# Designing an antibody against a gammaproteobacterial regulatory protein

The target is a regulatory protein from Gammaproteobacteria, possibly a single domain of it: MENLKHIIDSLGAAKVADLCGLSVRAVYKWRTSNSLPRTEYTGETRYSEILSQALEGSVSAEEIRHFSKPIKSGSAIIA

The starting design is an antibody Fv with heavy and light chains: VH: QVQLVQSGAEVKKPGASVKVSCKASGYKSIINVIHWVRQAPGQGLEWIGKINIRTGKTHFNQKFEDRATLTVDRSTSTVYMELSSLRSEDTAVYYCAKATVKGDGYWGQGTTVTVSS VL: DIQMTQSPSSLSASVGDRVTITCRTSGNVYKFLAWYQQKPGKAPKLLIYNANNLADAVPSRFSGSGSGTDYTLTISSLQPEDFATYYCQHRSVTSSTFGGGTKVEIK

Here is the predicted structure of the unmutated complex.
């Protein structure tokens, strides 16, 4: 039952945006796609760590990255 | 409504152990972490540690790491804090607390532990 | 571990005064900092979470600010019920630390 939509709904999109230094619109995009941006998987951003800290470790950053992987081109691609 | 109900007051001798319970009821939250905090008479708040109710994973203040144990019974939503090798300076009110994502904080009523010879 | 330096340790003030309490951290806590009010014989009451978010049912005269290692609780116009001890708290995935507290006393 853990997924990125649930986390965003629980914390609130405005709160997530503030913590991550993003617009609320960017966070709504994450919610809609149920995925984090590619920069999270290249190591350029640490959004999963910020989300895990806001949850006090209830869901780990690794768990968040795992179920938030973007899916593109109509096939599942493991990065 | 969320409630945290703690077990009753304890009187212990030095060298004994104490086990305090904290039963959580009410709304489920995505934050499934219970903190333990104590306050000696006339002193400030001191963090002991925390436990993830979902996974059982624990983290401790280094000061307590060798004497404190946190466990969870998921079937009853009850967490336990055990402190061993008690000393007189462990005399305090012990609180459990649940963090919130939406600005409501939940604290147990406190459990007074008195360590005296 | 993060160390928390809360100042002042005590202050005397009058009803209507503006009160400012600071909390300095030994490392960046990324706004994962809370403020609590505690009256004698009672559990702490959450005032501010995530540095600047007002908790439920807390009067708007309370506000929080700061980032990085420097955080402030402000009471814009002190009321009789605000004489209490105030604590900052850092929370992370692995740890938590309380500041030493600030006792606000009637002058």
């Amino acid at each position: 039952m853990e997924n990125l939509k649930h986390i965003i709904d629980s914390l609130g999109a405005a709160k997530v945006a503030d913590l991550c230094g993003l617009s609320v619109r960017a966070v709504y995009k994450w919610r809609t796609s149920n995925s984090l941006p590619r920069t999270e998987y290249t190591g350029e951003t640490r959004y999963s760590e910020i989300l895990s800290q806001a949850l006090e470790g209830s869901v780990s950053a690794e768990e968040i990255r795992h179920f938030s992987k973007p899916i593109k081109s109509g096939s599942a691609i493991i990065a | 409504q969320v409630q945290l109900v703690q077990s009753g007051a304890e009187v212990k001798k030095p060298g004994a152990s104490v086990k305090v319970s904290c039963k959580a009821s009410g709304y489920k939250s995505i934050i499934n972490v219970i903190h333990w905090v104590r306050q000696a008479p006339g002193q400030g708040l001191e963090w002991i540690g925390k436990i993830n109710i979902r996974t059982g994973k624990t983290h401790f203040n280094q000061k307590f790491e060798d004497r404190a144990t946190l466990t969870v019974d998921r079937s009853t939503s009850t967490v336990y804090m055990e402190l061993s090798s008690l000393r007189s300076e462990d005399t305090a009110v012990y609180y459990c607390a649940k963090a919130t994502v939406k600005g409501d904080g939940y604290w147990g009523q406190g459990t007074t532990v008195t360590v005296s010879s | 571990d993060i160390q928390m330096t809360q100042s002042p340790s005590s202050l005397s003030a009058s009803v209507g005064d503006r009160v400012t309490i600071t909390c300095r951290t030994s490392g960046n806590v990324y706004k994962f900092l809370a403020w609590y009010q505690q009256k004698p014989g009672k559990a702490p009451k959450l005032l501010i979470y995530n540095a600047n978010n007002l908790a439920d049912a807390v009067p708007s005269r309370f506000s929080g600010s700061g980032s990085g290692t420097d955080y402030t609780l402000t009471i814009s116009s002190l009321q009789p019920e605000d004489f209490a001890t105030y604590y900052c708290q850092h929370r992370s995935v692995t740890s938590s630390t309380f500041g030493g507290g600030t006792k606000v006393e009637i002058k």

Residues are numbered sequentially along each chain. The site spans helical stretches of the target around Ser10, Leu19 and Ala54, plus the loop carrying Glu56 and Ser58. All structures and outcomes here come from computation, not experiment.

Each mutant is built on and compared with the working design, which begins as the starting antibody and changes only when a mutant outperforms it.

## The light loops and their heavy partners

Does combining heavy Val101→Phe, light Asn50→Met and light Val93→Tyr tighten or loosen predicted binding?

Result: It loosens it. Heavy Phe101 adds target Ser10 to its Leu11 contact, but light Met50 only grazes target Lys15, where asparagine rested. Light Tyr93 trades target Ser52 and Gln53 for Ser60. Those losses may outweigh the gains.

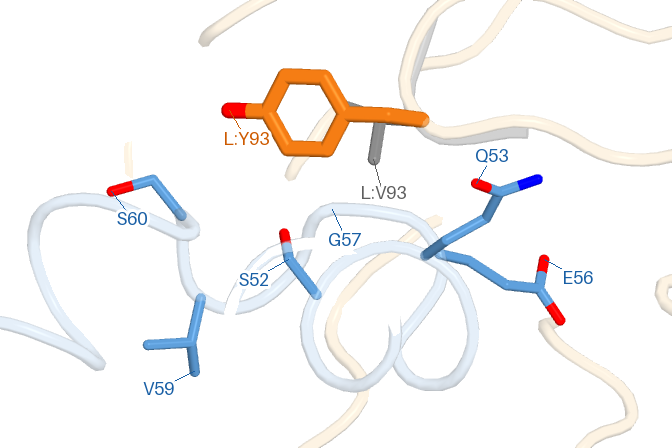
Light Val93→Tyr near target Ser52, Gln53, Gly57 and Ser60, with the old side chain gray, the new one orange and target residues blue. The close-ups each come from a single predicted structure, whose polar contacts are dashed; the text follows the consensus of the predictions, so the two can differ.

Should I expect light Phe32→Asn with light Ser92→Gly to boost binding?

Result: No, expect a steep decline. The mutant cannot be modelled reliably on the target. Light Phe32 lay against target Leu19, Gln53 and Ala54, a largely nonpolar patch that probably suits asparagine poorly. Light Ser92 had only brushed target Glu56.

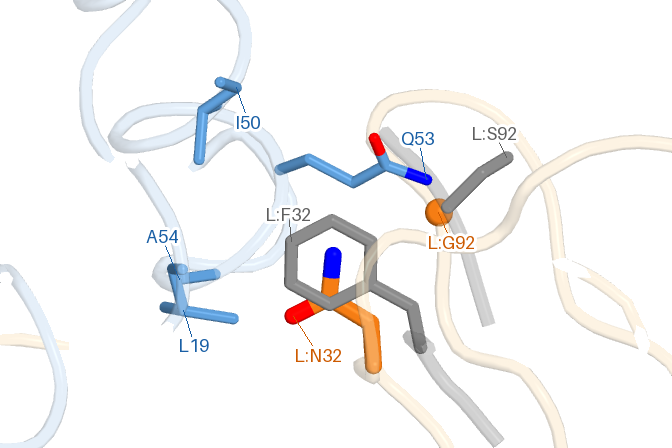
Light Phe32→Asn and Ser92→Gly with target Leu19, Ile50, Gln53 and Ala54.

My budget only covers mutants predicted to bind better. Does heavy Asn52→Gln with light Phe32→Leu qualify?

Result: It doesn't; predicted binding falls sharply. No dependable complex emerges. Longer glutamine may disrupt the hydrogen bond from heavy Asn52 to the target Ser58 backbone, while leucine lacks the ring's broad face.

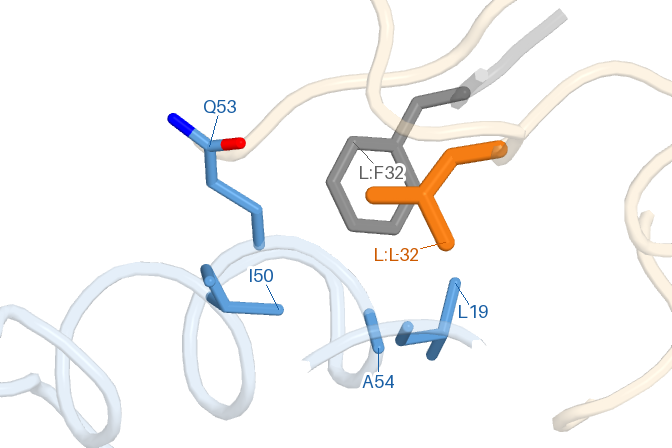
Light Phe32→Leu beside target Leu19, Ile50, Gln53 and Ala54.

Does light Phe32→Ile with light Asn50→Arg improve recognition of the target?

Result: No, modelled recognition worsens greatly. The antibody's placement becomes uncertain. Besides removing the ring, the pair puts a positive charge where light Asn50 met target Lys15, which could cause repulsion.

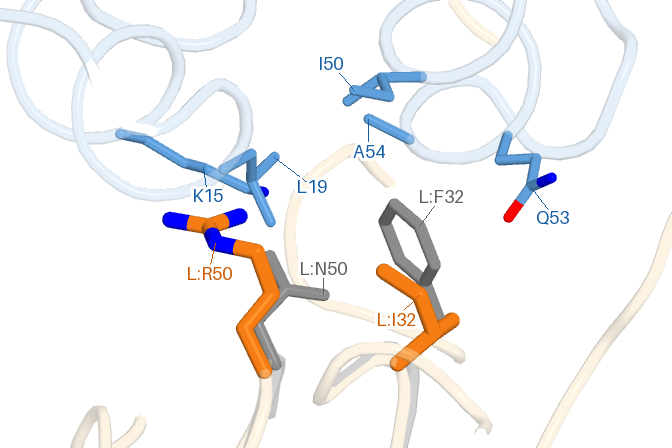
Light Phe32→Ile and Asn50→Arg, laid onto the earlier pose, with target Lys15, Leu19 and Ala54.

## The heavy loops and light CDR1

Would heavy Ile30→Val with light Phe32→Leu hold the target more tightly or more loosely?

Result: More loosely, by prediction. Heavy Val30 keeps target His6, Ser10 and Leu55 but loses Ile7, and light Leu32 no longer reaches target Leu19. Both side chains seem too small. Heavy Arg54 also loses its salt bridge to target Glu2.

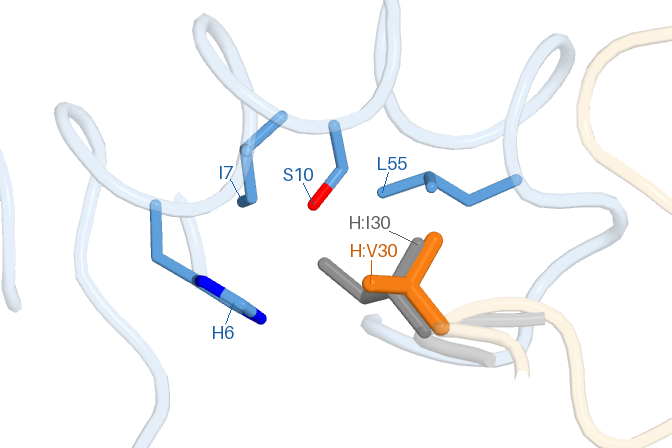
Heavy Ile30→Val among target His6, Ile7, Ser10 and Leu55.

Is a boost likely from heavy Arg54→Pro, heavy Val101→Lys and light Phe32→Asn?

Result: No, expect much weaker binding. With no trustworthy model, the cause is open. Proline cannot reproduce the salt bridges from heavy Arg54 to target Glu2 and Glu63, lysine brings charge toward nonpolar target Leu11, and the light-chain ring is gone.

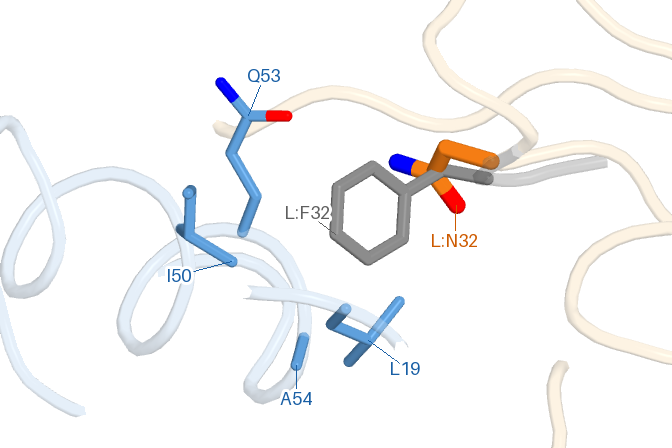
Light Phe32→Asn, laid onto the earlier pose, with target Leu19, Gln53 and Ala54.

Does heavy Val101→Arg with light Phe32→Tyr earn a place in the budget?

Result: It doesn't; computed binding drops steeply. The mutant has no convincing position on the target. Arginine replaces valine's nonpolar contact with target Leu11, and tyrosine adds a hydroxyl near target Leu19. Either could be costly.

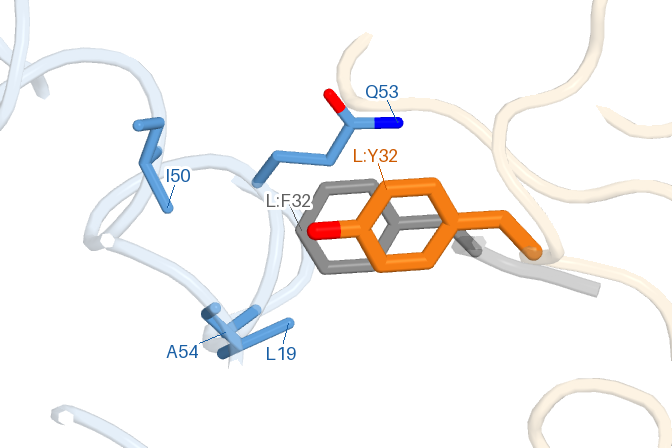
Light Phe32→Tyr near target Leu19, Ile50, Gln53 and Ala54.

Do heavy Ile30→Leu, heavy Ile31→Ser and light Tyr30→Trp confer better recognition?

Result: No, predicted recognition worsens. Heavy Leu30 gains target Glu2 and a backbone hydrogen bond to Ser58, but loses Ser10. Both heavy positions give up target Leu55, suggesting that covering it matters. Light Trp30, replacing a marginal contact, finds no lasting partner.

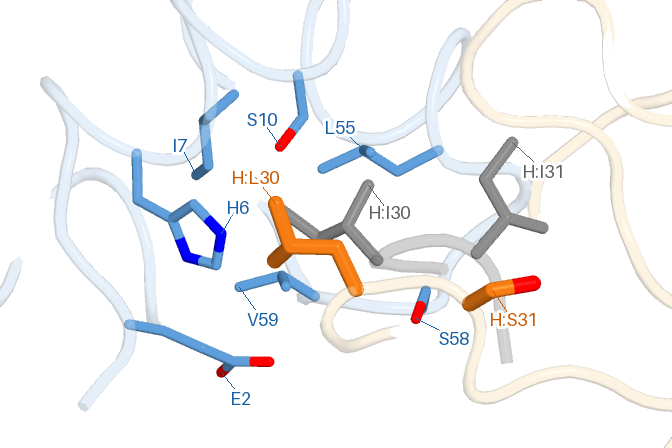
Heavy Ile30→Leu and Ile31→Ser with target Glu2, His6, Ile7, Leu55 and Ser58.

## The CDR3 loops and the interface rim

Could you tell me whether heavy Val101→Pro with light Asn53→Phe binds more tightly or more loosely?

Result: More tightly, in the prediction, and both mutations enter the working design. Heavy Pro101 keeps target Leu11, adds Ser10 and makes a backbone hydrogen bond to Lys15. Light Phe53 covers target Ala14, Lys15 and Asp18, where asparagine had no steady contact.

Heavy Lys50 also gains a salt bridge to target Glu56, while heavy Arg54 loses both of its own and heavy Asn52 loses its hydrogen bond. The broader helix coverage plausibly compensates, though the two mutations' shares are unknown.

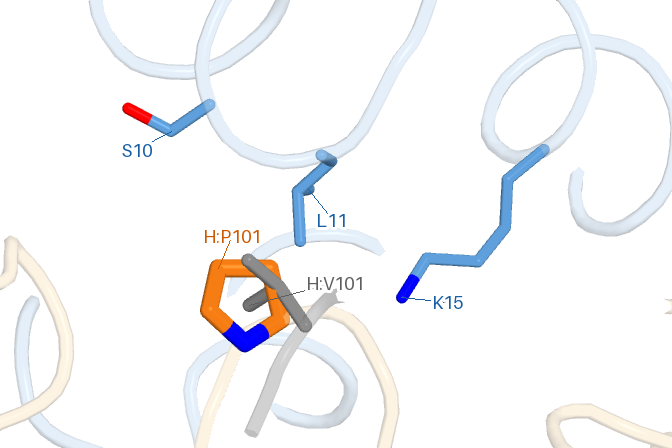
Heavy Val101→Pro beside target Ser10, Leu11 and Lys15.

Should I expect heavy Asn52→Asp with light Arg91→Ser to strengthen binding?

Result: Yes, a boost is predicted, and both are kept. Light 91 exchanges a salt bridge with target Glu56 for a backbone hydrogen bond to target Gln53. With heavy Lys50 already pairing with that glutamate, bulky arginine may be dispensable. Heavy 52 hardly meets the target in either form.

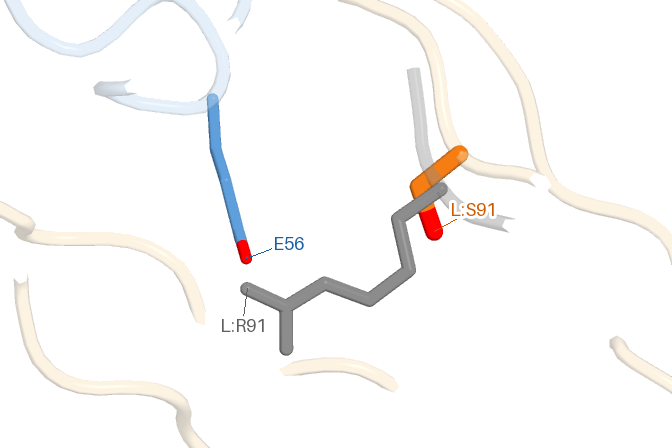
Light Arg91→Ser near target Glu56.

Do heavy Asp104→Leu, light Tyr30→Ile and light Ala55→Gly together qualify for the budget?

Result: They do; predicted binding goes up, and all three are carried forward. The contacts don't explain why. Heavy 104 and light 55 have no steady target partner before or after, and light Ile30 merely adds a faint touch of target Gln53 to one of Leu19.

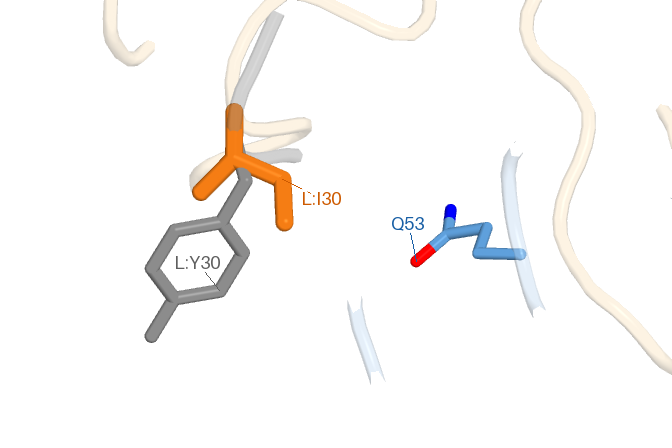
Light Tyr30→Ile near target Gln53.

## Light CDR2 and the other helix contacts

Does heavy Ile31→Leu with light Phe53→Ile improve recognition?

Result: No, computed recognition is far worse. Heavy Leu31 still meets target Leu55 and Glu56. Light Ile53, however, loses target Ala14 and Asp18 and only skims Lys15, making the missing ring the likelier cause. Heavy Val33 and Ala99 also lose target Glu56.

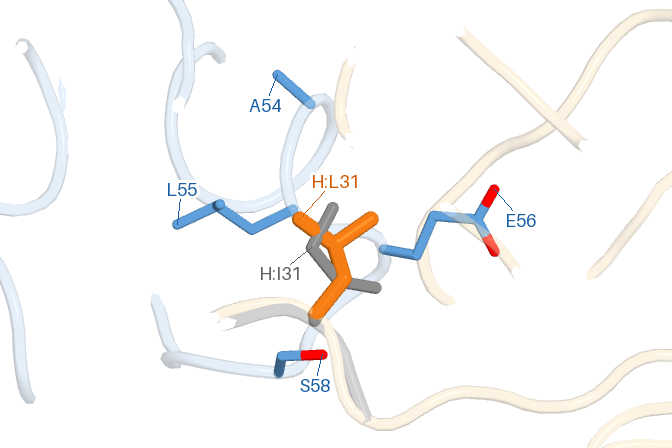
Heavy Ile31→Leu among target Ala54, Leu55, Glu56 and Ser58.

Would heavy Arg54→Phe, light Phe32→Tyr and light Phe53→Tyr tighten or loosen the grip?

Result: The modelled grip is much looser. Heavy Phe54 loses arginine's hydrogen bond to the target Ser58 backbone. Light Tyr53 only grazes the patch phenylalanine covered, so an aromatic ring alone appears insufficient. Light Tyr32 hydrogen-bonds to the target Ile50 backbone but no longer nestles against that residue.

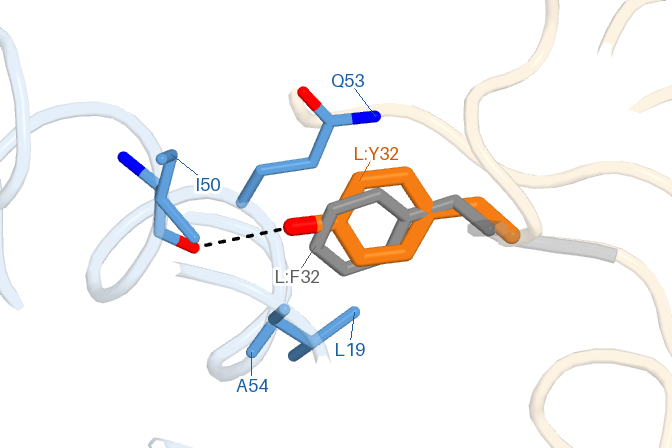
Light Phe32→Tyr with target Leu19, Ile50, Gln53 and Ala54.

Can I expect a boost from light Phe32→Tyr with light Phe53→Leu?

Result: No, expect a large decline. Light Tyr32 makes the same hydrogen bond, while light Leu53, like isoleucine, retains just a trace of contact with target Lys15. Heavy Ile31, Val33 and Ala99 lose target Glu56, suggesting a wider shift in fit.

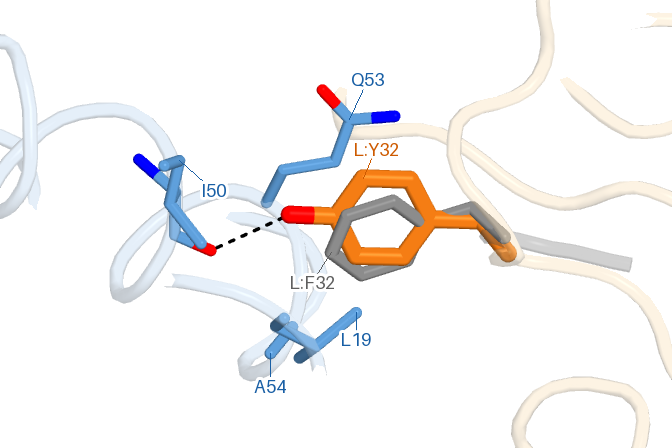
Light Phe32→Tyr beside target Leu19, Ile50, Gln53 and Ala54.

## Around target Glu56 and Lys15

Is light Ser91→Lys with light Ser92→Arg worth the budget?

Result: It isn't; predicted binding goes down. Light Lys91 forms a salt bridge to target Glu56 in place of serine's backbone bond to Gln53, and light Arg92 leans on target Gln53. Despite these contacts, long charged side chains may be expensive to accommodate here.

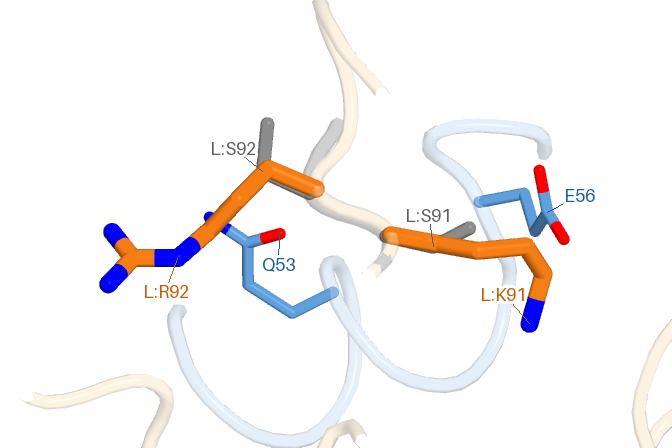
Light Ser91→Lys and Ser92→Arg with target Gln53 and Glu56.

Does heavy Ile31→Phe with light Ser91→Asp confer better recognition?

Result: No, predicted recognition worsens greatly. Light Asp91 loses the bond to target Gln53 and sits close to target Glu56, probably repelling it. Heavy Phe31 gains target Leu11 and Ala54 but leaves Glu56, and may displace heavy Pro101, which loses target Leu11.

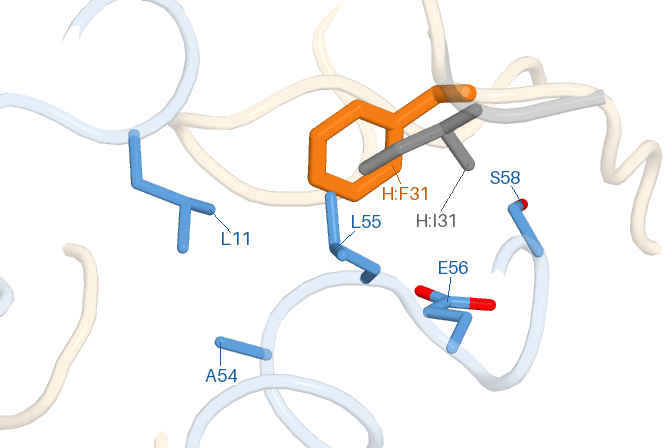
Heavy Ile31→Phe among target Leu11, Ala54, Leu55 and Glu56.

Does light Phe32→Asn with light Tyr49→Asp bind more tightly or more loosely?

Result: Far more loosely, by prediction. Light Asn32 abandons target Leu19, Ile50 and Ala54 and scarcely reaches Gln53. At framework position light 49, aspartate replaces tyrosine's packing against target Lys15 with a salt bridge, which apparently cannot offset the lost ring contacts.

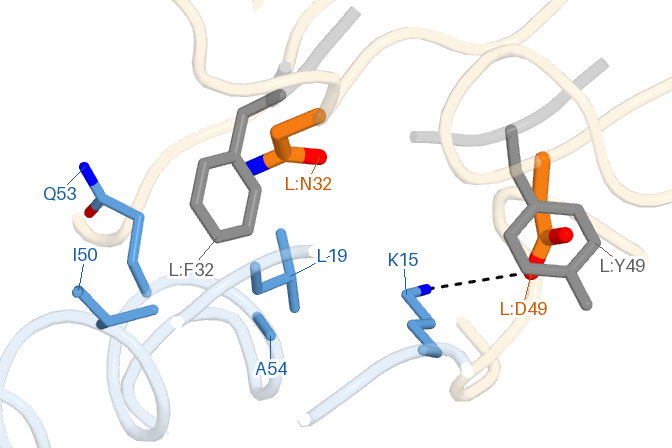
Light Phe32→Asn and Tyr49→Asp with target Lys15, Leu19, Gln53 and Ala54.

## What the target wants

The best design carries heavy Asn52→Asp, Val101→Pro and Asp104→Leu, and light Tyr30→Ile, Asn53→Phe, Ala55→Gly and Arg91→Ser. It is confidently modelled and predicted to bind far better than the start.

Its sequence is: VH: QVQLVQSGAEVKKPGASVKVSCKASGYKSIINVIHWVRQAPGQGLEWIGKIDIRTGKTHFNQKFEDRATLTVDRSTSTVYMELSSLRSEDTAVYYCAKATPKGLGYWGQGTTVTVSS VL: DIQMTQSPSSLSASVGDRVTITCRTSGNVIKFLAWYQQKPGKAPKLLIYNANFLGDAVPSRFSGSGSGTDYTLTISSLQPEDFATYYCQHSSVTSSTFGGGTKVEIK

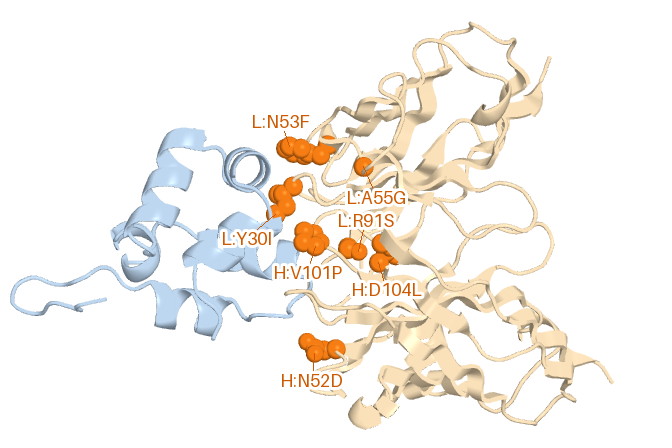
The final complex, with the target pale blue, the antibody pale orange and side chains that differ from the start as orange spheres.

Because mutations came in groups, preferences at single positions are inferences. The predictions favor nonpolar cover over the helices: phenylalanine at light 32 against target Leu19, Ile50, Gln53 and Ala54, and at light 53 against target Ala14, Lys15 and Asp18. They also favor isoleucines at heavy 30 and 31 over target Leu55, and compact proline at heavy 101 by target Leu11.

Polar support comes from heavy His35 and Lys50 at target Glu56, and heavy Asn32 and Arg54 at target Ser58. Light 91 appears best small and neutral.

The predictions argue against replacing either phenylalanine, even with tyrosine, against charge at heavy 101 or light 91, and against giving up close nonpolar packing to gain a salt bridge.